# Side-chain replacements in a nanobody against a Paenibacillus HPr domain-containing protein

Target, an HPr domain-containing protein from Paenibacillus: MQRTTQIGWEISKTANQFKSSCVLKFGTVAVDAKSILSVFVTLADQQQYELYVIGPDAEEAKRAMSDLFARYDLSYVIK

Starting nanobody, numbered sequentially along the chain: QVQLQESGGGLVQAGGSLRLSCAASGRTSSINVLGWYRQAPGKERELVATITVGGSIIYADSVRGRFTIARDNAKNTVYLQMNSLNPEDTAVYYCNALTVNFARQTYERYWGQGTQVTVSS

This is the structural model for those sequences.
């Protein structure tokens, strides 16, 4: 329950702290993690996420996003 | 506060086409995303296509190139044009609306009751 409300806002807020591109993929859908509406589209489906991060601060962004996903016990893999 | 009514489902031969409609009523000015999900027997509900109030569109990979989503803001209606249908597209199709309050950081989802699409060989 807390996942759909709190997690969505935190994903977008966290991704927006970095210059790197952050793509969140699940199933057959990929969305820009910086776009809150796109994130909310995905959060109704309880699925394993794939996180793609590319850019000048990618390692910092990966760590921040990984910590967030771990804090909420989300199923994910970094790509 | 938002009600959704799907229509346009039915039985169609493989390779055929259908057009689904979803009419929204109630507090429709607060709708940020409209879209379509589907659920086949024995499977989980899956996203098919969504369109934002700004016109941004998302498609599932399985339907890209065959399905087209369009929104008529004047009628508060979203359409799903489904071409080149195959039996794997057989499912109940649900309309979905997402409202977002950015100032309060809240959101709500609304679902229609669904319309059956059956694609025969």
């Amino acid at each position: 329950m807390q996942r759909t409300t709190q997690i969505g806002w935190e994903i977008s807020k966290t991704a927006n702290q970095f210059k790197s591109s952050c793509v969140l993929k699940f199933g057959t859908v990929a969305v820009d993690a910086k776009s809150i509406l796109s994130v909310f589209v995905t959060l109704a489906d309880q699925q394993q996420y794939e996180l793609y991060v590319i850019g000048p601060d990618a390692e910092e962004a990966k760590r921040a996003m990984s910590d967030l996903f771990a804090r909420y016990d989300l199923s994910y893999v970094i790509k | 506060q938002v009600q959704l009514q799907e229509s346009g489902g039915g039985l169609v031969q493989a390779g055929g086409s259908l057009r689904l409609s979803c009419a929204a009523s109630g507090r429709t000015s607060s709708i940020n995303v409209l879209g379509w999900y589907r659920q086949a027997p024995g499977k989980e509900r899956e996203l098919v296509a969504t369109i934002t109030v700004g016109g941004s569109i998302i498609y599932a990979d399985s339907v890209r190139g065959r399905f087209t989503i369009a929104r008529d803001n004047a009628k508060n209606t979203v359409y799903l044009q489904m071409n080149s249908l195959n039996p794997e597209d057989t499912a109940v199709y649900y309309c979905n609306a997402l409202t977002v309050n950015f100032a309060r950081q809240t959101y709500e989802r609304y679902w229609g009751q669904g319309t059956q699409v059956t694609v025969s060989s």

All structures and binding outcomes here come from computation rather than experiment.

## V100F and R109Y

The V100F and R109Y replacements compromise predicted affinity relative to the starting nanobody, the initial reference. In CDR3, Val100 rests against target Trp9, Leu37 and Phe40, while Arg109 touches target Ala44 and hydrogen-bonds to the backbone of Phe40 and Val41. A ring may crowd the first site, and tyrosine may not reproduce arginine's bonds, but the mutant cannot be placed reliably on the target.

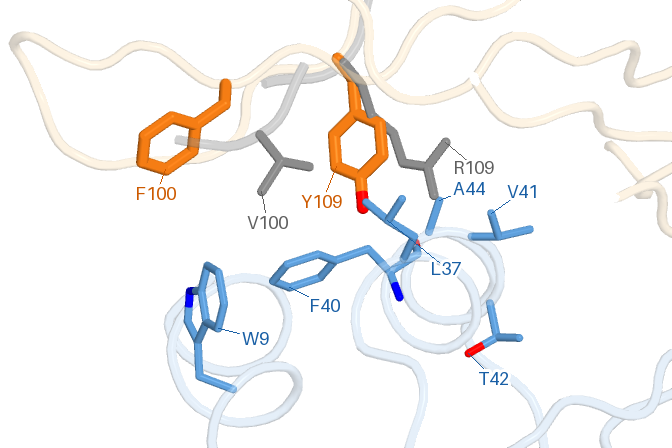
V100F and R109Y overlaid on the reference pose, with old side chains gray, new ones orange, and target residues including Trp9, Phe40 and Ala44 blue. The close-ups each come from a single predicted structure, whose polar contacts are dashed; the description keeps to bonds found in a majority of the models.

## V100I

For the V100I mutant, predicted affinity relative to the reference falls, and its binding orientation is uncertain. Isoleucine keeps valine's hydrophobic, branched character and adds just one carbon, suggesting that target Trp9, Leu37 and Phe40 leave little spare room.

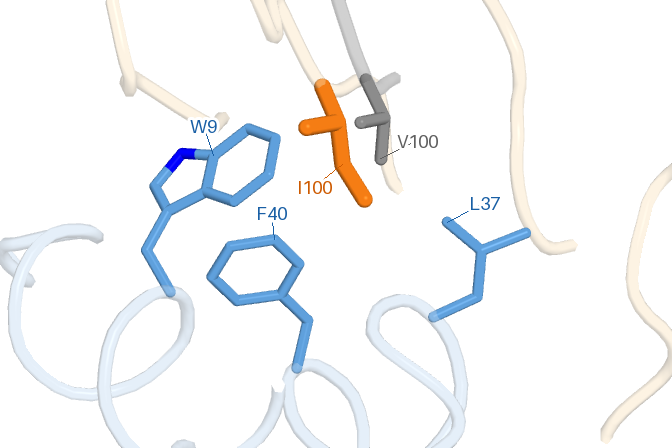
V100I beside target Trp9, Leu37 and Phe40.

## L98M

Introduced into the reference, L98M produces a gain in predicted binding. Both side chains lie against target Phe40, but the surrounding CDR3 contacts shift. Binder Gln105 and Tyr107 gain backbone-to-backbone hydrogen bonds with target Thr5 and Arg3, respectively, and binder Phe102 reaches Phe40. In exchange, Gln105 leaves target Trp9, Tyr107 leaves Phe40, and binder Arg109 loses its bond to the Phe40 backbone. Flexible, unbranched methionine may let the loop settle more favorably. This mutant becomes the reference.

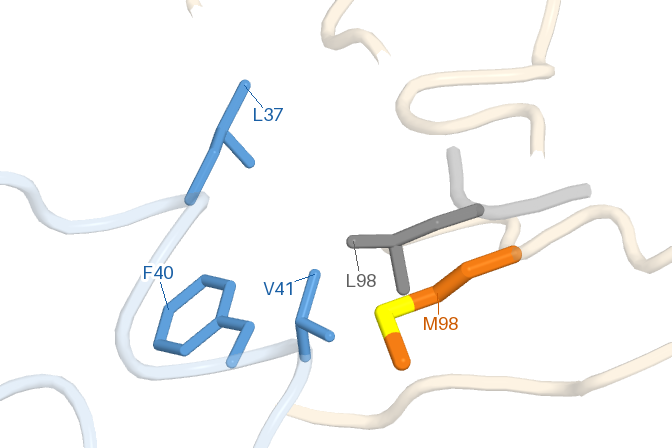
L98M beside target Leu37, Phe40 and Val41.

## F102Y and Y107A

With F102Y and Y107A present, the binder's hold is expected to loosen sharply. The first replacement adds a hydroxyl to a ring touching target Phe40, and the second removes a ring spanning target Arg3, Thr4, Thr5, Leu43 and Ala44. Burying a polar group or losing packing could each be costly, but no dependable complex emerges to distinguish them.

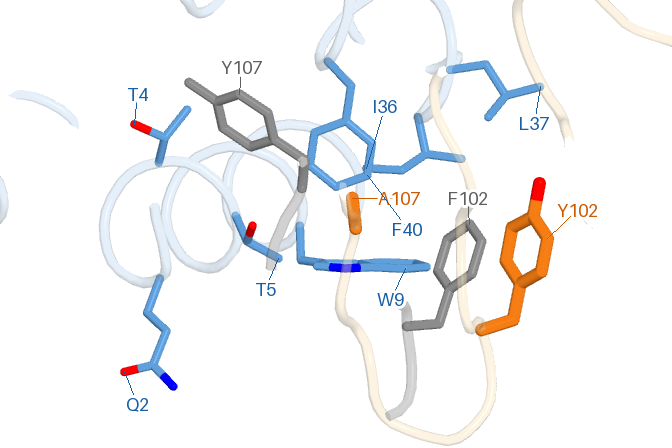
F102Y and Y107A near target Thr5, Trp9 and Phe40.

## Q105M and Y107A

Taken together, Q105M and Y107A appear to strongly disfavor modelled binding. In the reference, binder Gln105 bonds to target Thr5 and touches Gln6, while binder Tyr107 pairs with the target backbone at Arg3. Backbone bonds can survive side-chain replacement, so the loss may reflect weaker support for this loop arrangement. The mutant's contacts are unresolved.

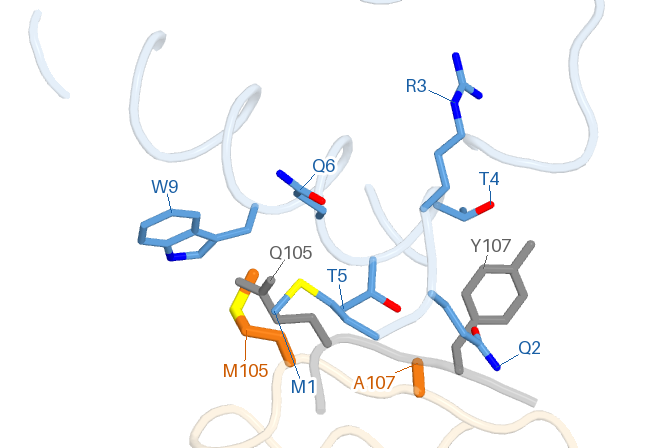
Q105M and Y107A near target Arg3, Thr5, Gln6 and Trp9.

## Q105T and Y107V

The Q105T and Y107V replacements severely compromise predicted affinity and leave the complex poorly defined. Both put short, beta-branched side chains in the CDR3 segment running along target Arg3 to Gln6. Such residues generally suit extended backbones, but here they may lack the reach to preserve the packing of glutamine and tyrosine.

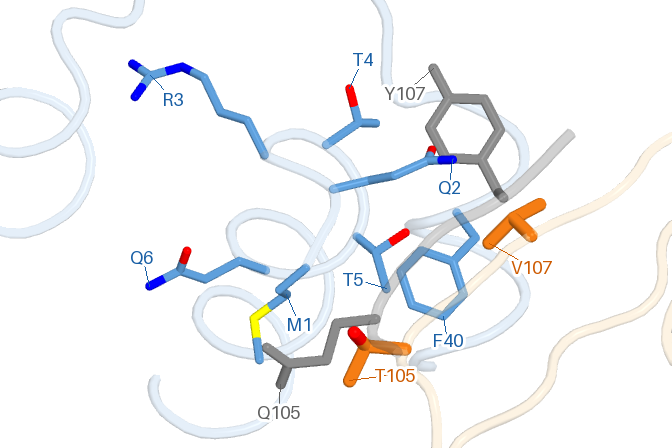
Q105T and Y107V near target Arg3, Thr5 and Gln6.

## N32L, T52V, M98Y and E108D

For the mutant carrying N32L, T52V, M98Y and E108D, predicted affinity falls steeply. Binder Asn32 and Thr52 originally touch target Leu37, binder Met98 meets target Phe40, and binder Glu108 forms a salt bridge with target Arg3. Tyrosine may be too bulky at 98, or aspartate too short at 108, though without a reliable structure the cause stays open.

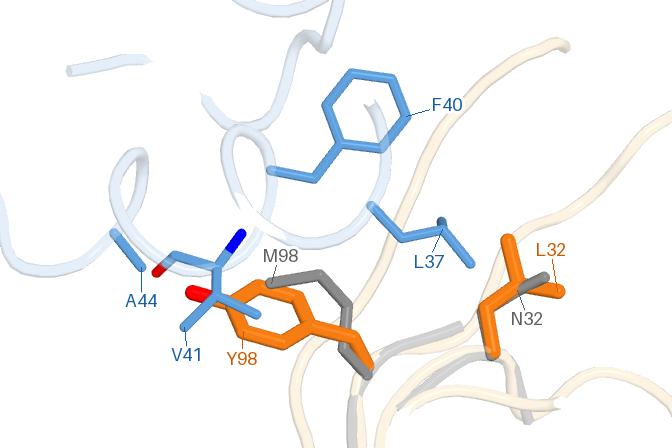
M98Y and N32L overlaid on the reference pose near target Leu37, Phe40 and Val41.

## V33I and Y107I

Introduced into the reference, V33I and Y107I produce a loss in predicted binding. Isoleucine enlarges the CDR1 residue touching target Val41 and replaces the broad ring lying between the target's N-terminal segment and its Leu43 and Ala44. The new geometry is uncertain, but hydrophobicity alone seems insufficient to preserve the fit.

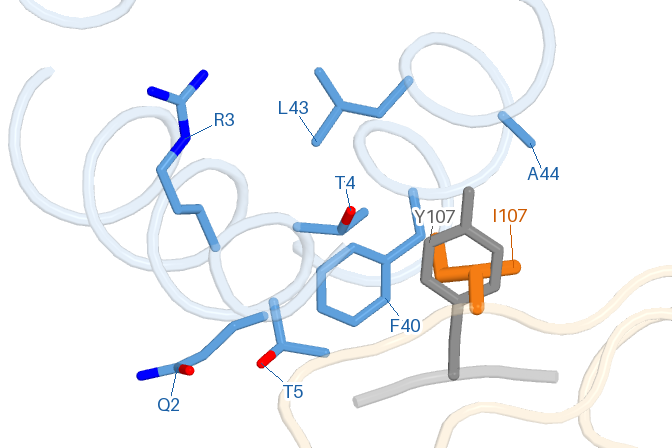
Y107I near target Arg3, Thr5, Leu43 and Ala44.

## Y107A and R109F

With Y107A and R109F present, the binder's hold is expected to tighten greatly. Phe109 gives up arginine's salt bridge to target Asp45, but lies against target Arg3, Leu43 and Ala44 and pairs with the backbone of Met1. Ala107 retains the backbone bond to Arg3. Elsewhere, binder Arg45 takes over the Asp45 salt bridge, binder Met98 reaches target Val41 as binder Ile58 leaves it, and binder Glu108 bonds to the Met1 backbone.

Because Phe109 covers residues previously contacted by Tyr107, alanine plausibly makes room for the new ring. That could explain why the earlier Y107A mutants, lacking this compensation, fare poorly. Both replacements enter the reference.

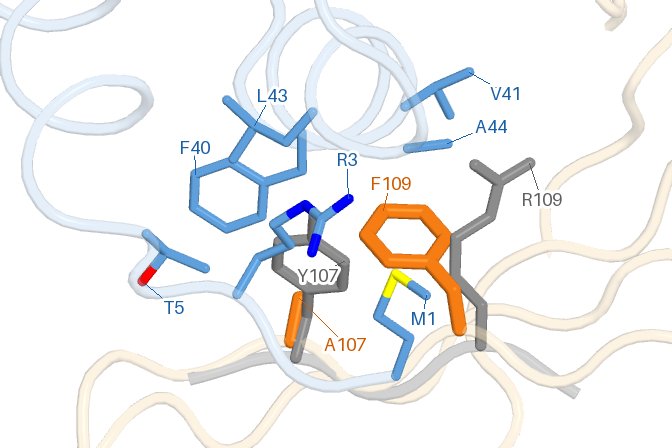
Y107A and R109F near target Met1, Arg3, Leu43 and Ala44.

## S29D, T99V, A107Y and F109Q

Taken together, S29D, T99V, A107Y and F109Q appear to strongly disfavor modelled binding. Binder positions 29 and 99 make no persistent contact before or after. Tyr107 recovers packing along target Arg3 to Thr5 and on Leu43, but Gln109 only grazes target Arg3 and Ala44. The recently gained contacts of binder Arg45, Met98 and Glu108 also disappear, suggesting that a ring at 107 cannot stand in for one at 109.

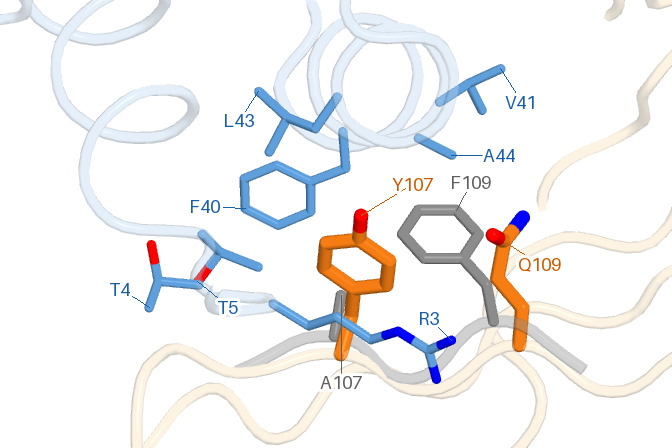
A107Y and F109Q near target Arg3, Thr5, Leu43 and Ala44.

## M98V, T106S, A107I and F109Y

The M98V, T106S, A107I and F109Y replacements greatly compromise predicted affinity. Valine shortens the side chain reaching target Phe40 and Val41, serine trims the one touching target Gln2, and isoleucine adds bulk near target Arg3. Tyrosine brings a hydroxyl toward nonpolar target Leu43 and Ala44. Any of these could contribute, and no trustworthy bound arrangement is available.

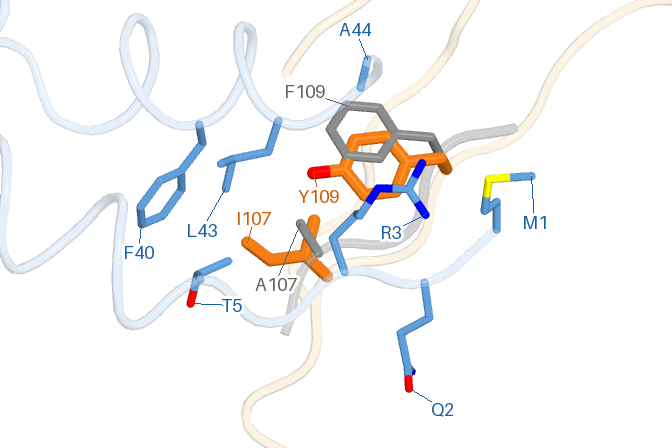
F109Y and A107I overlaid on the reference pose near target Arg3, Leu43 and Ala44.

## T52S, V53D, Y59Q and Q105M

For the mutant carrying T52S, V53D, Y59Q and Q105M, predicted affinity rises. In CDR2, positions 52 and 53 still lack stable contacts, and 59 still only brushes target Thr28. Met105 exchanges glutamine's backbone bonds with target Thr5 for packing against target Trp9 and Ile36, a nonpolar surface suited to its thioether side chain.

Binder Ile58 regains target Val41, and binder Asp61 and Ser62 add hydrogen bonds with target Thr28. Binder Asn32 and Thr106 leave target Leu37 and Gln2, respectively, and binder Ala107 loses its backbone pairing with target Arg3. Met105 is a plausible contributor, although its effect is not isolated. All four replacements enter the reference.

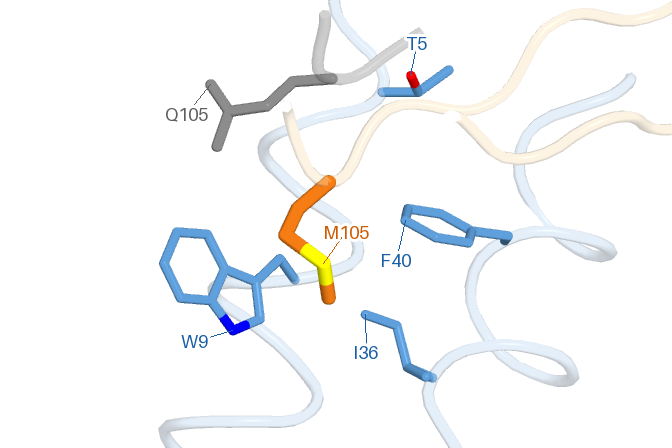
Q105M near target Thr5, Trp9, Ile36 and Phe40.

## V33A, T106D, A107I and F109H

Introduced into the reference, V33A, T106D, A107I and F109H produce a large loss in predicted binding. Binder Ala107 now sits against target Thr5 and Phe40, where isoleucine may not fit. The other replacements reduce nonpolar surface facing target Val41, Leu43 and Ala44 and put a charge beside Gln6. Their effects remain conjectural because the mutant's placement is unclear.

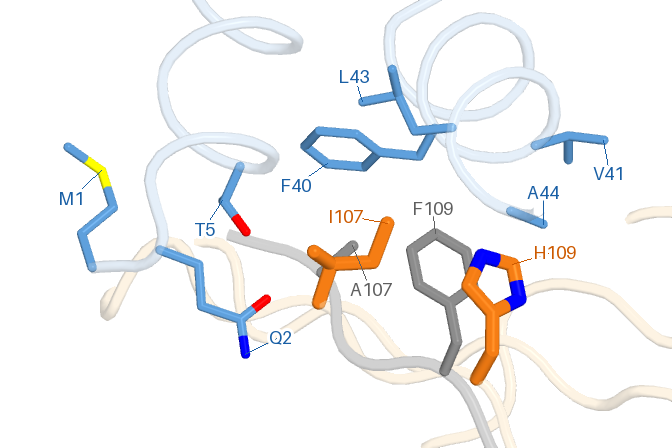
F109H and A107I near target Thr5, Phe40, Leu43 and Ala44.

## V33A, I58K, Q59E and T106F

With V33A, I58K, Q59E and T106F present, the binder's hold is expected to loosen markedly, with no well-defined complex. Binder Ile58 normally covers target Val31, Ser38 and Val41, a largely nonpolar patch where lysine's charge could be costly to bury. Shrinking binder Val33 may further uncover Val41, while the added charge near target Thr28 and bulk near Gln6 have unknown effects.

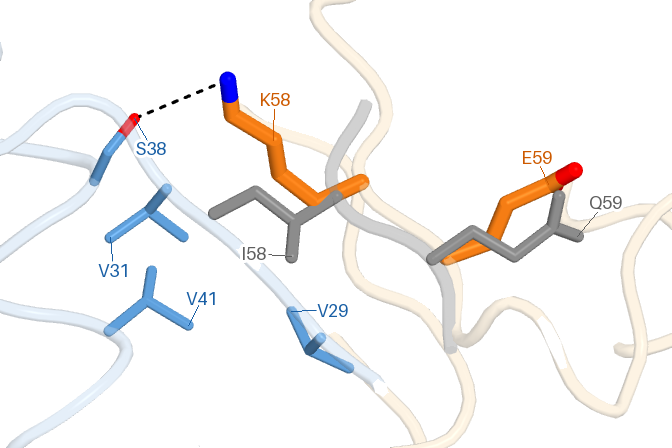
I58K and Q59E near target Val29, Val31, Ser38 and Val41.

## Q59Y, M98I, A107Y and F109Q

Taken together, Q59Y, M98I, A107Y and F109Q appear to heavily disfavor modelled binding. Position 59 is peripheral, whereas binder Met98 spans target Leu37, Phe40 and Val41, which branched isoleucine may be unable to do. The new contacts cannot be assigned, but Tyr107 paired with Gln109 again accompanies a large loss.

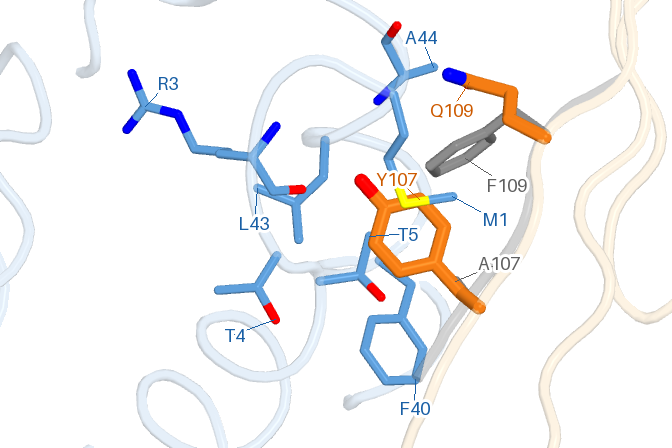
A107Y and F109Q overlaid on the reference pose near target Thr5, Phe40, Leu43 and Ala44.

## F109S

The F109S replacement severely compromises predicted affinity and leaves no credible binding orientation. Small, polar serine presumably cannot cover target Leu43 and Ala44 as the phenyl ring does. As a single replacement, it gives the most direct evidence that the reference depends on Phe109.

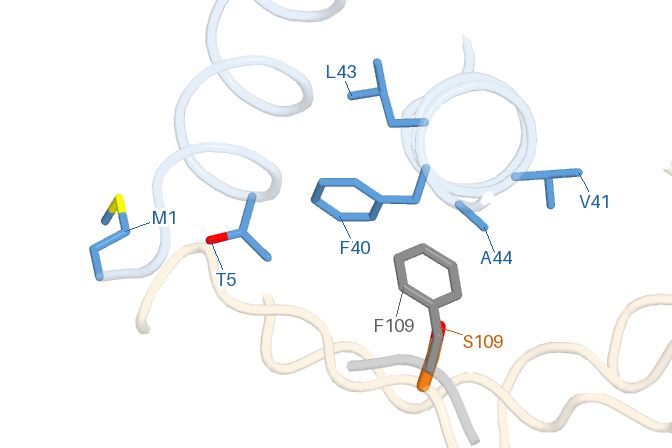
F109S near target Phe40, Leu43 and Ala44.

## M105I and F109L

For the M105I and F109L mutant, predicted affinity falls far below that of the reference. Both positions stay hydrophobic, so shape probably matters. Isoleucine has less reach toward target Trp9 and Ile36, and leucine offers no flat face to target Leu43 and Ala44. The modelled complex is too uncertain to confirm either explanation.

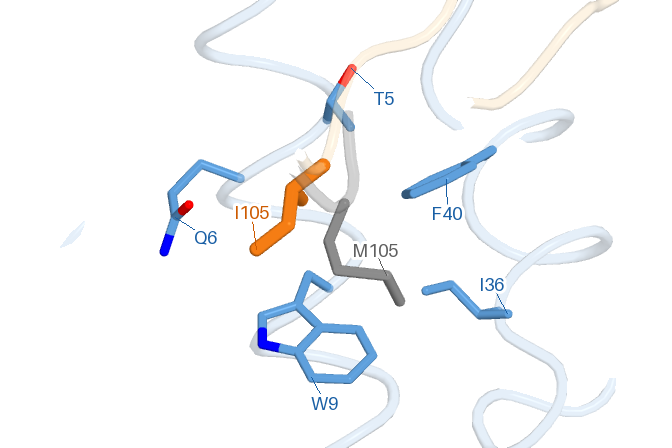
M105I near target Gln6, Trp9 and Ile36.

## V33I, R104L, T106Y and F109I

Introduced into the reference, V33I, R104L, T106Y and F109I produce a large loss in predicted binding. Ile33 touches target Leu37 as well as Val41, Leu104 loses arginine's marginal contact with target Gln6, and Tyr106 shifts from Gln6 to target Arg3. Ile109 keeps target Ala44 but trades Leu43 for Gln2 and Thr4, pairing with the Gln2 backbone.

Binder Tyr37 and Thr50 gain contacts with target Val41, and binder Leu47 with target Phe26, while binder Ala107 separates from target Thr5. The added contacts apparently fail to compensate for the rearranged CDR3.

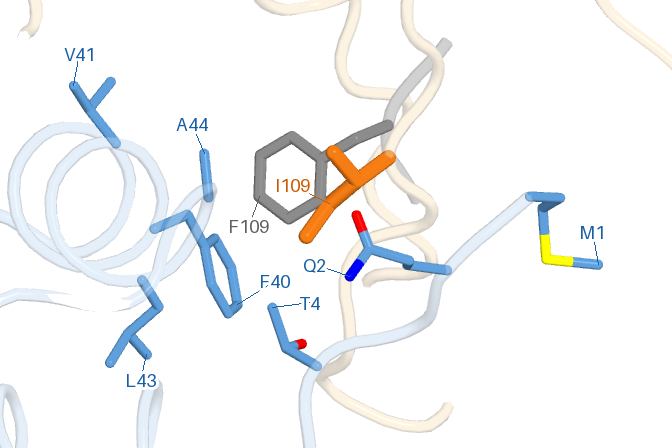
F109I near target Gln2, Thr4, Leu43 and Ala44.

## The combined design: T52S, V53D, Y59Q, L98M, Q105M, Y107A and R109F

The best design carries these seven replacements. It has a confidently modelled interface and is predicted to bind far better than the starting nanobody.

Final sequence: QVQLQESGGGLVQAGGSLRLSCAASGRTSSINVLGWYRQAPGKERELVATISDGGSIIQADSVRGRFTIARDNAKNTVYLQMNSLNPEDTAVYYCNAMTVNFARMTAEFYWGQGTQVTVSS

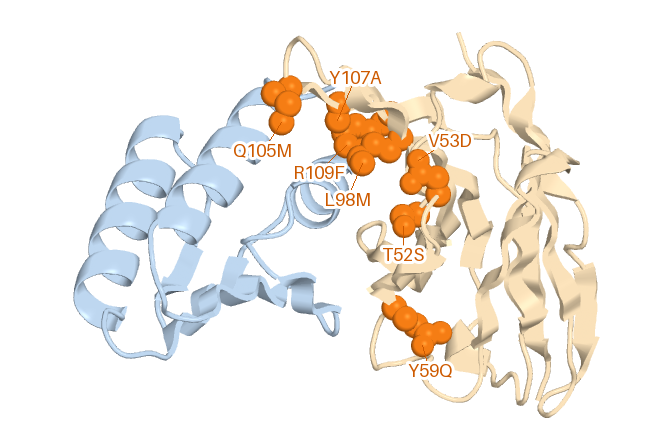
The final complex, with the target pale blue, the binder pale orange, and side chains that differ from the start shown as orange spheres.

The predictions favor closely fitted nonpolar coverage of the target's helical surface from Ile36 to Ala44, together with Trp9. In CDR3, this means flexible methionine at 98 against target Leu37, Phe40 and Val41, compact valine at 100 against Phe40, and phenylalanine at 109 against Leu43 and Ala44. Alanine at 107, bonded to target Thr5, and methionine at 105, against target Trp9 and Ile36, appear in improved designs only alongside Phe109.

Around this core, the favored design keeps binder Val33 and Ile58 on target Val41, binder Leu47 on target Val29, and binder Tyr37 and Trp111 on target Ala44. Polar support comes from the framework, with binder Arg45 bridging to target Asp45 and binder Asp61 and Ser62 bonding to target Thr28, although no mutant tests the framework positions.

The predictions argue most directly against enlarging Val100 or giving Phe109 a small polar replacement. Combined mutants also caution against the other replacements tried at 109, beta-branched residues at 98 or 105, extra bulk at 107 once 109 holds a ring, and charge at 58. Overall, they favor matching side-chain length and shape as well as hydrophobicity, and choosing positions 107 and 109 together.